# Side-chain swaps in a minibinder against a Priestia helix-turn-helix transcriptional regulator

Target sequence: MKLKNKSTDEKEIKLEIGRRIREQRKANGFKTSQTYRNLDIPRTTYTGYEMGSRTPDPATMKRIANYLNTTVSYLMCETDDPEIKQSTSSFEEILEEKSLTIGGKPLTEEQWAALYSTLKDINEQNEKNTKH

Starting minibinder: SQEELLRRIQRYIAILFEIERELEDPEYRRAVRYLIRLSRLLQNVLRRNPITPEQRRMYERFAEVLYELIQMLQAEVEAERRRRAQ

Folding the sequences together gives this model.
């Protein structure tokens, strides 16, 4: 007969989820106030997430993971790897955006060249790691 | 320094999320999301690897452009607010 308290296991998991949310917020250099405002989550609800007294529902967890540049799997303790893995097709999609416009106006040649040269450099490093 | 550049990029990402939340026009919001994606690729590089002086100069130019675009987008946020108030 198992004697393990399911409620205690859930509390421990909620605490670790909260710790991971706080950890990733700090790793991004985000203030608590920036985070709950940008996510449009009430302050006490958000602080409850980080304290482990509340756990986000799945849709909210996805928004938090995206904002904190990590995965739902990491925040939910299903993996210990917080990193989002970038695929070659992901870089190809980004590089194929050749004419970013803002309000119907294209970026200047100088602005686009600076953004594109950085992306190309990052992609070339990524391809070097996968080429042979 | 690479650490100062990383902090700058992180600050800009937080501002871009704020701008995305405040903008109503879907085309502007799409552009902001694209800029966030680009900035996060750079953020990931800066967090994981030492960079060369050549890379740092290139990435600093990226950050300068991002700042210019942020200023333009903030002006659009204010323009949308004025149009709504009329």
């Amino acid at each position: 007969m198992k004697l393990k308290n399911k409620s205690t296991d859930e509390k421990e998991i909620k605490l670790e989820i909260g710790r991971r949310i706080r950890e990733q917020r700090k790793a991004n250099g985000f203030k608590t106030s920036q985070t709950y405002r940008n996510l449009d989550i009430p302050r006490t609800t958000y602080t409850g997430y980080e304290m482990g007294s509340r756990t986000p529902d799945p849709a909210t967890m996805k928004r938090i993971a995206n904002y904190l540049n990590t995965t739902v799997s990491y925040l939910m303790c299903e993996t210990d790897d917080p990193e989002i893995k970038q695929s070659t097709s992901s870089f190809e999609e980004i590089l194929e955006e050749k004419s970013l416009t803002i309000g119907g106006k294209p970026l200047t040649e100088e602005q686009w060249a600076a953004l594109y040269s950085t992306l190309k450099d990052i992609n070339e490093q990524n391809e070097k790691n996968t080429k042979h | 320094s690479q650490e100062e550049l990383l902090r700058r990029i992180q600050r800009y990402i937080a501002i871009l999320f704020e701008i995305e939340r405040e903008l109503e026009d879907p085309e502007y919001r799409r552009a902001v999301r694209y800029l966030i994606r680009l900035s996060r690729l750079l953020q990931n590089v800066l967090r994981r690897n030492p960079i060369t002086p050549e890379q740092r100069r290139m990435y600093e130019r990226f950050a300068e452009v991002l700042y210019e675009l942020i200023q333009m987008l903030q002006a659009e946020v204010e323009a949308e607010r004025r149009r709504r108030a009329q």

The target is a helix-turn-helix transcriptional regulator from Priestia, and the 86-residue binder meets it with three helices. Helix 1 lies against target Phe30, Asn38 and Tyr67. Helix 2 runs from the target loop around Ile102, across the hydrophobic Phe91, Ile94 and Leu119, to a polar edge at Asn69. Helix 3 follows the target helix carrying Gln111, Leu115, Thr118 and Asp121.

All structures and binding effects here are predicted by computation, and none is measured in a laboratory. Each design is compared with the parent, meaning the best design up to that point. Swaps are always in the binder, and target residues are labelled as such.

## Helix 2 and the target loops

The first design, p.Tyr28Ser/p.Arg40Gln, ranks higher than the start. Tyr28 rests against target Ile102 and Gly103, whereas the small serine hydrogen-bonds to the Gly103 backbone. Gln40 keeps the arginine's bond to the backbone of target Asn66 and its contact with Asn69, but drops the bond to Tyr67. Nearby, Leu35 reaches target Leu115 and Leu41 reaches target Ile122.

Shorter polar side chains may let helix 2 settle more closely, though neither swap is tested alone. Both are carried forward in the new parent.

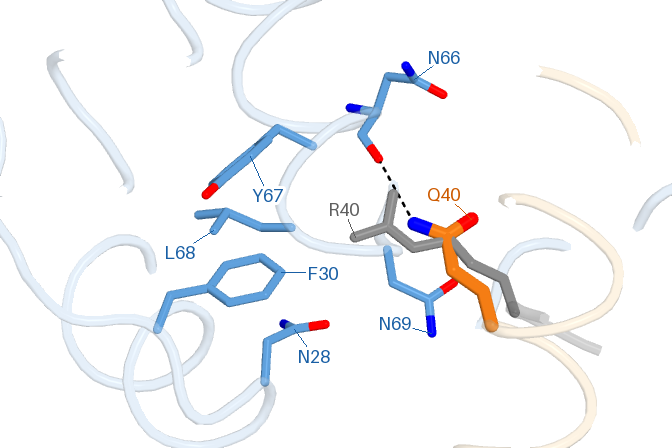
The p.Arg40Gln swap, with the old side chain in gray, the new one in orange, and target residues including Asn66, Tyr67 and Asn69 in blue. These views use one predicted model apiece and draw its polar contacts as dashes; the text follows the consensus of the predictions, so the two can differ.

Next, p.Arg37Gln/p.Leu73Tyr is predicted to be deleterious. In the parent, Arg37 hydrogen-bonds to target Asn69 and lies against Ile84 and Phe91, of which the shorter glutamine retains only Phe91. Tyr73 stays on target Ile102 and adds a bond to the Thr101 backbone, but Ser28 loses its bond to that same loop. The new bond apparently does not repay these losses, and the parent stays.

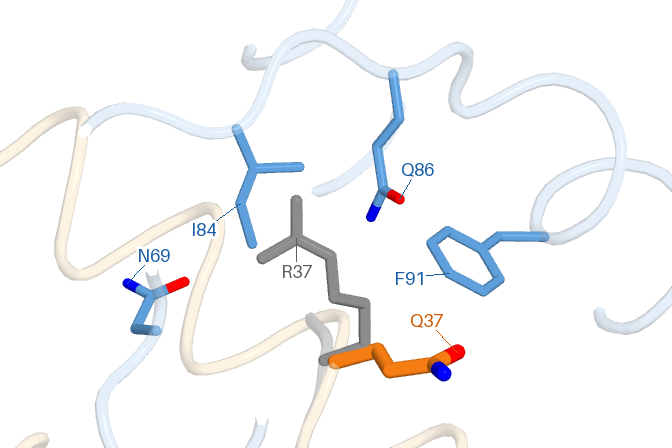
The p.Arg37Gln swap beside target Asn69, Ile84 and Phe91.

With p.Arg37Ala/p.Glu76Gln, the design also ranks lower. Alanine likewise holds only target Phe91, while Gln76 has little of the glutamate's contact with target Gly103. Both replacements of Arg37 give up the same partners, which suggests that its reach is useful in this parent. Both designs also lose the bond from Arg48 to target Asn126, so the cause may be shared.

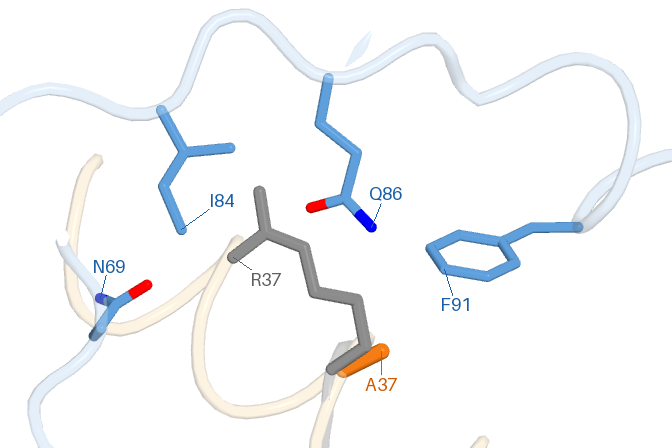
The p.Arg37Ala swap with target Asn69, Ile84, Gln86 and Phe91.

## The Tyr67 patch and the flank of helix 3

The pair p.Phe17Ile/p.Val65Phe is predicted to be strongly deleterious. Ile17 still touches target Asn38 and Tyr67, but offers a branched surface in place of a flat ring. Phe65 keeps target Gln111 and trades Ala114 for Leu107 and Leu115. Meanwhile, the hydrogen bonds from Glu68 to target Gln111 and from Gln40 to target Asn66 disappear. Poorer shape at 17 or crowding at 65 could be responsible.

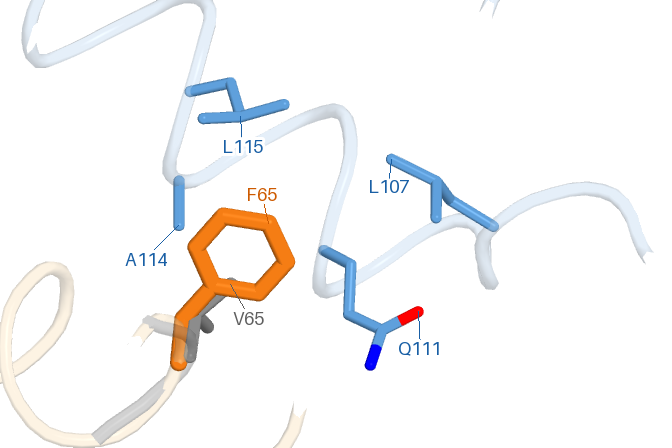
The p.Val65Phe swap among target Leu107, Gln111, Ala114 and Leu115.

For p.Arg61Leu/p.Glu76His, the prediction is neutral. Arg61 only grazes target Glu110 and Ala114, and leucine makes firmer contact with the alanine. His76 sits against target Gly103 much as glutamate does. These peripheral positions seem tolerant of quite different chemistry, but neither swap is kept.

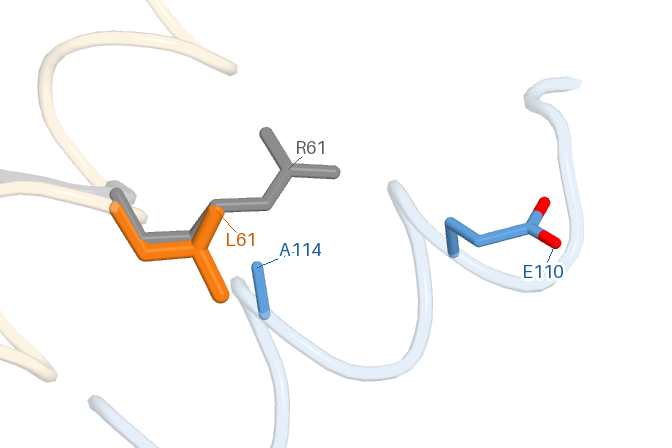
The p.Arg61Leu swap opposite target Glu110 and Ala114.

The design carrying p.Phe17Asn/p.Ser28Trp ranks far lower. The small, polar Asn17 keeps target Tyr67 but no longer spans to Asn38. Trp28 leans on target Ile102 at the price of serine's backbone hydrogen bond. Farther along helix 2, Tyr34 leaves target Leu100 and Leu35 leaves target Leu115, as might happen if the large indole displaces the helix.

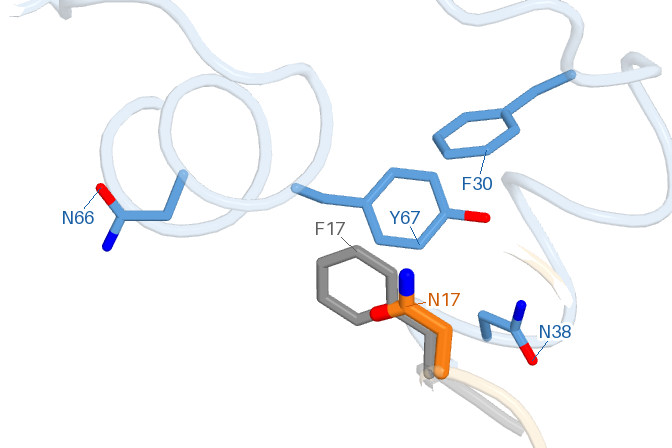
The p.Phe17Asn swap near target Phe30, Asn38 and Tyr67.

Combining p.Phe17His/p.Leu73Asp is predicted to be deleterious. The partners of both positions are unchanged: His17 meets target Asn38 and Tyr67, and Asp73 meets target Ile102. Elsewhere, Arg47 comes off target Ala27. Chemistry is a plausible explanation, since histidine is more polar than phenylalanine, and a carboxylate beside isoleucine sheds water without gaining a polar partner.

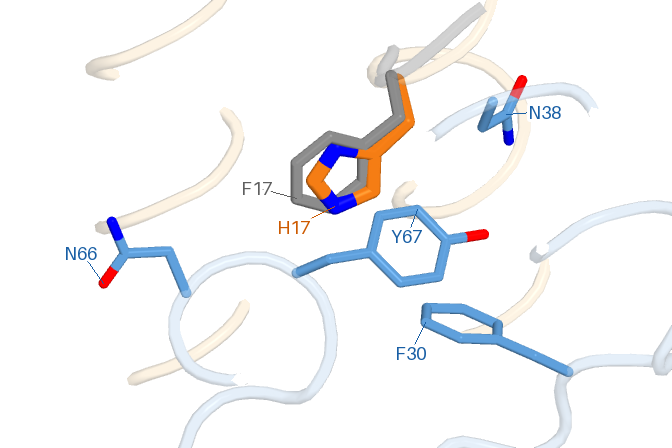
The p.Phe17His swap facing target Asn38, Asn66 and Tyr67.

A much lower rank follows from p.Ile13Tyr/p.Ser28Ile. Tyr13 contacts target Phe30, as isoleucine does, but Gln43 loses its bond to target Asn28 and Arg47 its contact with target Ala27. The larger ring may be disturbing that corner. Ile28 has no hydroxyl to bond with target Gly103 and only brushes it.

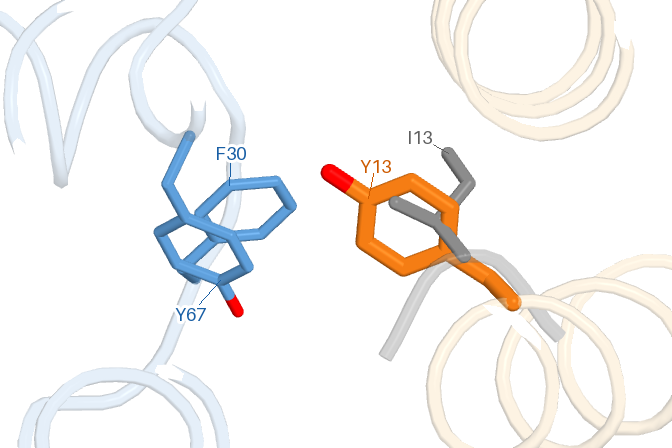
The p.Ile13Tyr swap next to target Phe30 and Tyr67.

The swaps p.Phe17Met/p.Arg47Ala are predicted to be strongly deleterious together. Methionine preserves the contact with target Tyr67 but not with Asn38, and Ala47 has no lasting partner where arginine reaches target Ala27. A flexible hydrophobic chain may be a poor substitute for the ring, although the shortened residue 47 could account for some or all of the drop.

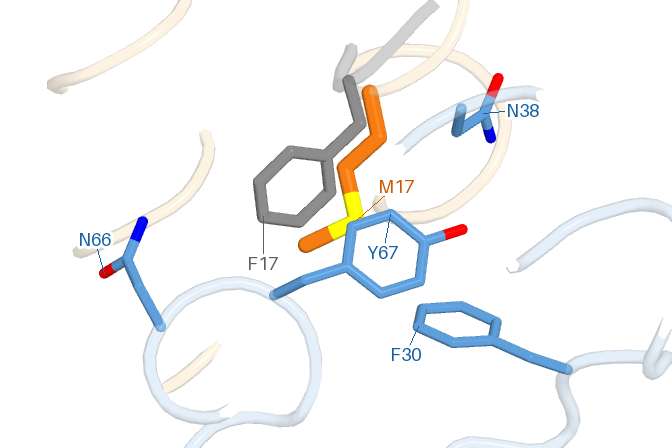
The p.Phe17Met swap with target Phe30, Asn38 and Tyr67.

## The hydrophobic centre and its neighbours

With p.Leu42Tyr/p.Glu68Asp, the design ranks lower. Tyr42 keeps leucine's contact with target Ile122 and extends to Thr118. Asp68, one methylene shorter than glutamate, loses the hydrogen bond to target Gln111 and scarcely reaches it. Conserving charge does not conserve geometry, and the bulk of tyrosine may carry its own cost.

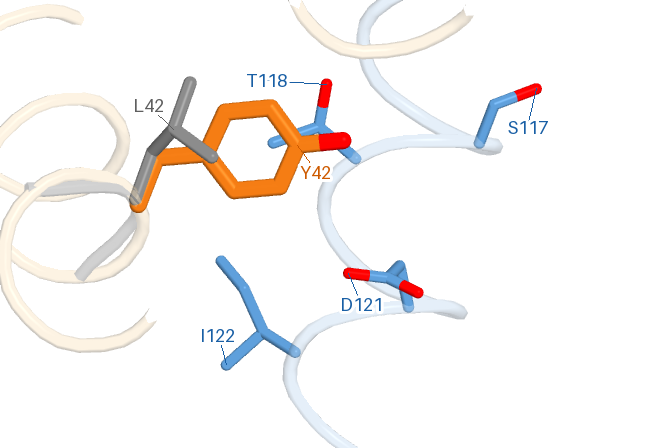
The p.Leu42Tyr swap alongside target Thr118, Asp121 and Ile122.

The combination p.Ala14Gly/p.Leu38Val is predicted to be beneficial. Gly14 gives up alanine's contact with target Phe30 while keeping the backbone bond to Asn38. Val38 lets go of target Leu115 and stays on Leu119. The gains appear nearby: Ala31 meets target Leu100, and Tyr34 reaches target Trp112 and bonds to the Ile94 backbone.

Trimming side chains may let the neighbours seat better, enough to offset losses such as that between Leu35 and target Leu115. The credit belongs to the pair, which joins Ser28 and Gln40 in the new parent.

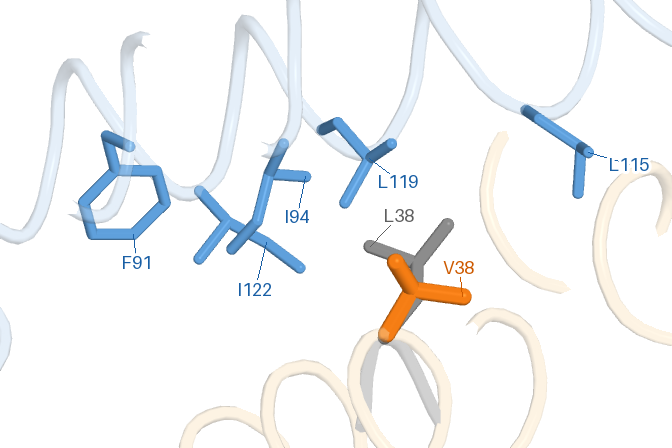
The p.Leu38Val swap amid target Phe91, Ile94, Leu115 and Leu119.

Against this parent, p.Phe17Arg/p.Arg30Tyr ranks far lower. Arg17 stays on target Tyr67 and bonds to the Asn66 backbone, but leaves Asn38. Arg30 forms a salt bridge with target Glu97 and a hydrogen bond with Ser99, while tyrosine offers an uncharged bond to Glu97 and contact with Leu100. The design thus removes a paired charge and adds one with no acidic partner, a likely reason for the fall.

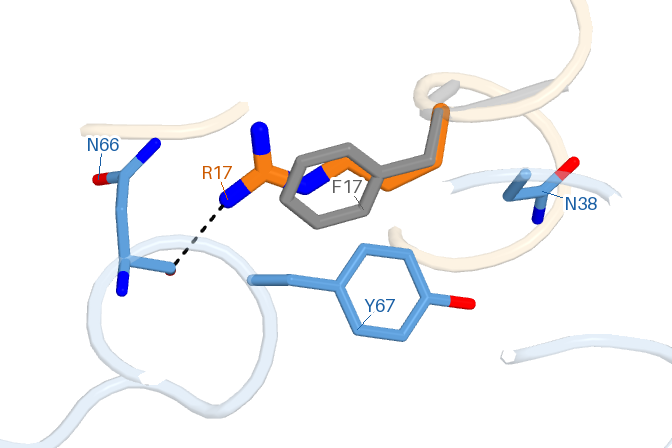
The p.Phe17Arg swap beside target Asn38, Asn66 and Tyr67.

The prediction for p.Ala31Leu/p.Met58Tyr is deleterious. Leu31 adds target Ile102 to alanine's contact with Leu100, but Tyr34 loses target Glu97, Trp112 and its bond to the Ile94 backbone. Met58 lies along target Ser117, Thr118 and Asp121, whereas the rigid tyrosine merely skims Thr118. Extra bulk seems to cost more fit than it supplies.

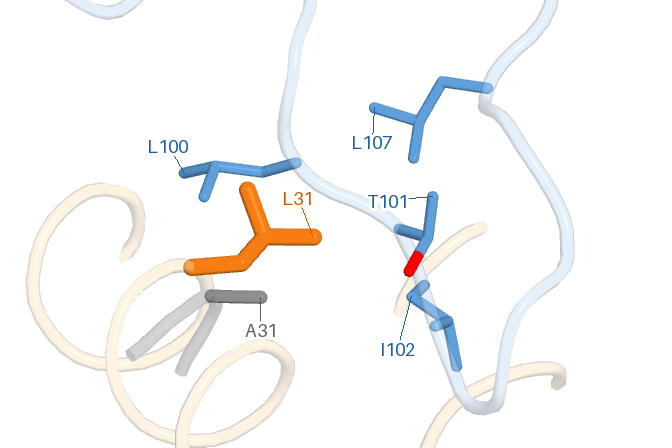
The p.Ala31Leu swap by target Leu100, Thr101, Ile102 and Leu107.

Introducing p.Phe17Trp/p.Ser28Leu gives a design that ranks lower. Tryptophan retains target Asn38 and Tyr67 and adds Asn66. Leu28 exchanges the bond to target Gly103 for contact with Ile102, and the salt bridge from Arg30 to target Glu97 is lost, along with some of Tyr34's interactions. The trouble may lie mainly on helix 2, so the effect of tryptophan alone remains open.

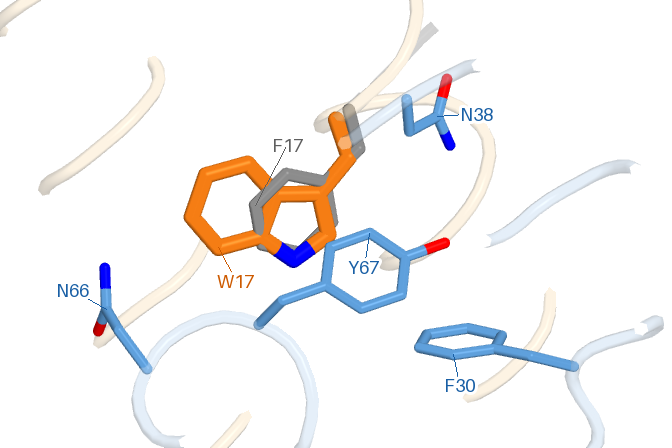
The p.Phe17Trp swap against target Asn38, Asn66 and Tyr67.

## The Thr118 face and the Asn38 edge

The design with p.Phe17Leu/p.Phe62Glu ranks far below the parent. Leu17 keeps target Tyr67 but touches Phe30 instead of Asn38. Glu62 occupies phenylalanine's place on target Leu115 and Thr118 and hydrogen-bonds to the threonine. That bond probably cannot pay for putting a charge on a largely nonpolar surface, and the ring at 17 is missing too.

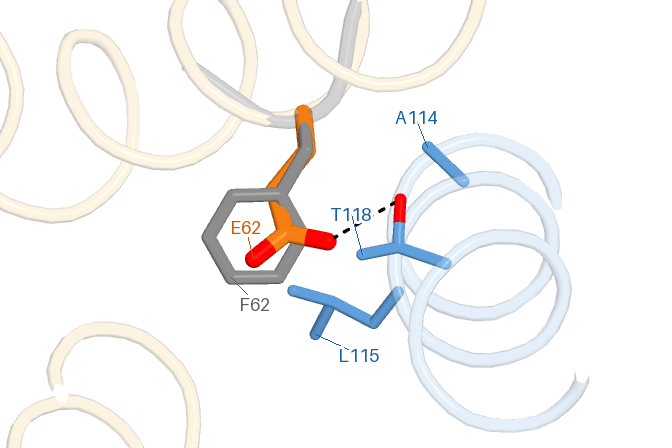
The p.Phe62Glu swap over target Ala114, Leu115 and Thr118.

The pair p.Met58Ile/p.Phe62Tyr is predicted to be neutral. Ile58 holds target Ser117 and Thr118 but not Asp121, and Tyr62 covers target Leu115 and Thr118 as phenylalanine does. Keeping a nonpolar chain and an aromatic ring appears to be enough for this face. With no clear gain, the parent is retained.

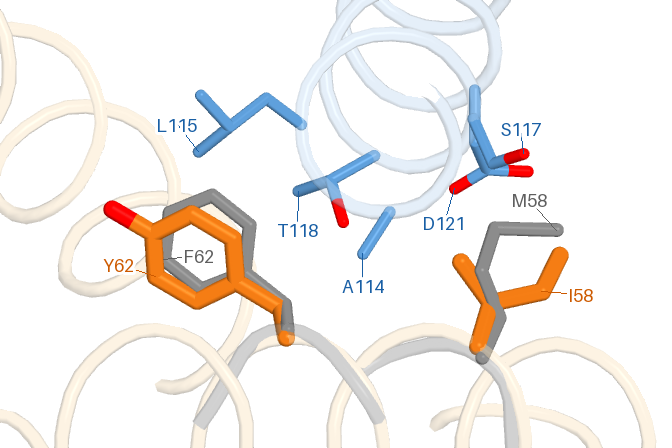
The p.Met58Ile/p.Phe62Tyr swaps along target Leu115, Ser117, Thr118 and Asp121.

For p.Gly14Asp/p.Glu27Asp, the predicted effect is strongly deleterious. Asp14 hydrogen-bonds to target Gln34 and Asn38, where glycine bonds only to Asn38 through its backbone. Residue 27 hardly engages target Thr101 in either form. The contacts do not explain the drop, though confining a charge at the close approach of residue 14 is one possibility.

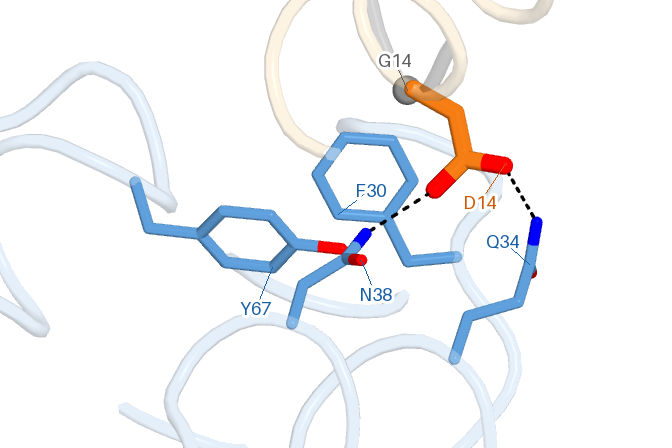
The p.Gly14Asp swap near target Phe30, Gln34 and Asn38.

## The whole interface

The best design overall carries p.Ala14Gly/p.Tyr28Ser/p.Leu38Val/p.Arg40Gln. It ranks higher than the start, and its interface is predicted with confidence.

Final sequence: SQEELLRRIQRYIGILFEIERELEDPESRRAVRYLIRVSQLLQNVLRRNPITPEQRRMYERFAEVLYELIQMLQAEVEAERRRRAQ

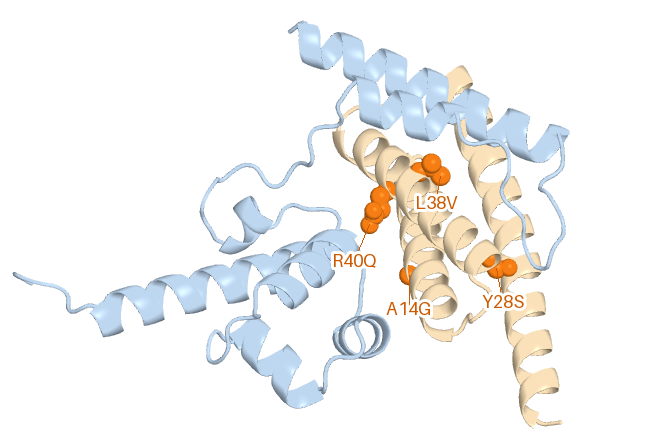
The whole final complex, with the target in pale blue, the binder in pale orange and the side chains that differ from the start as orange spheres.

On helix 1, the predictions favor phenylalanine at 17 against target Asn38 and Tyr67, with a very small residue at 14. Every design replacing Phe17 ranks lower, and those with histidine or tryptophan fall least. That suggests a preference for a flat ring, although each includes a second swap.

On helix 2, they favor a small hydrogen-bonding residue at 28 for the backbone of target Gly103, and compact side chains at 31 and 38 around Tyr34. Leu41 and Leu42 cover target Ile122, while Arg30 pairs with target Glu97 and Gln40 bonds to target Asn66. Long arginines at 37 and 47 also appear worth keeping.

On helix 3, they favor an aromatic ring at 62 over target Leu115 and Thr118, methionine or isoleucine at 58, glutamate's reach at 68, and leucine at 73 beside target Ile102. Across the interface, the predictions argue against bulk at 28, new charges at 14, 17, 62 or 73, and swaps that gain a contact of their own while unseating their neighbours.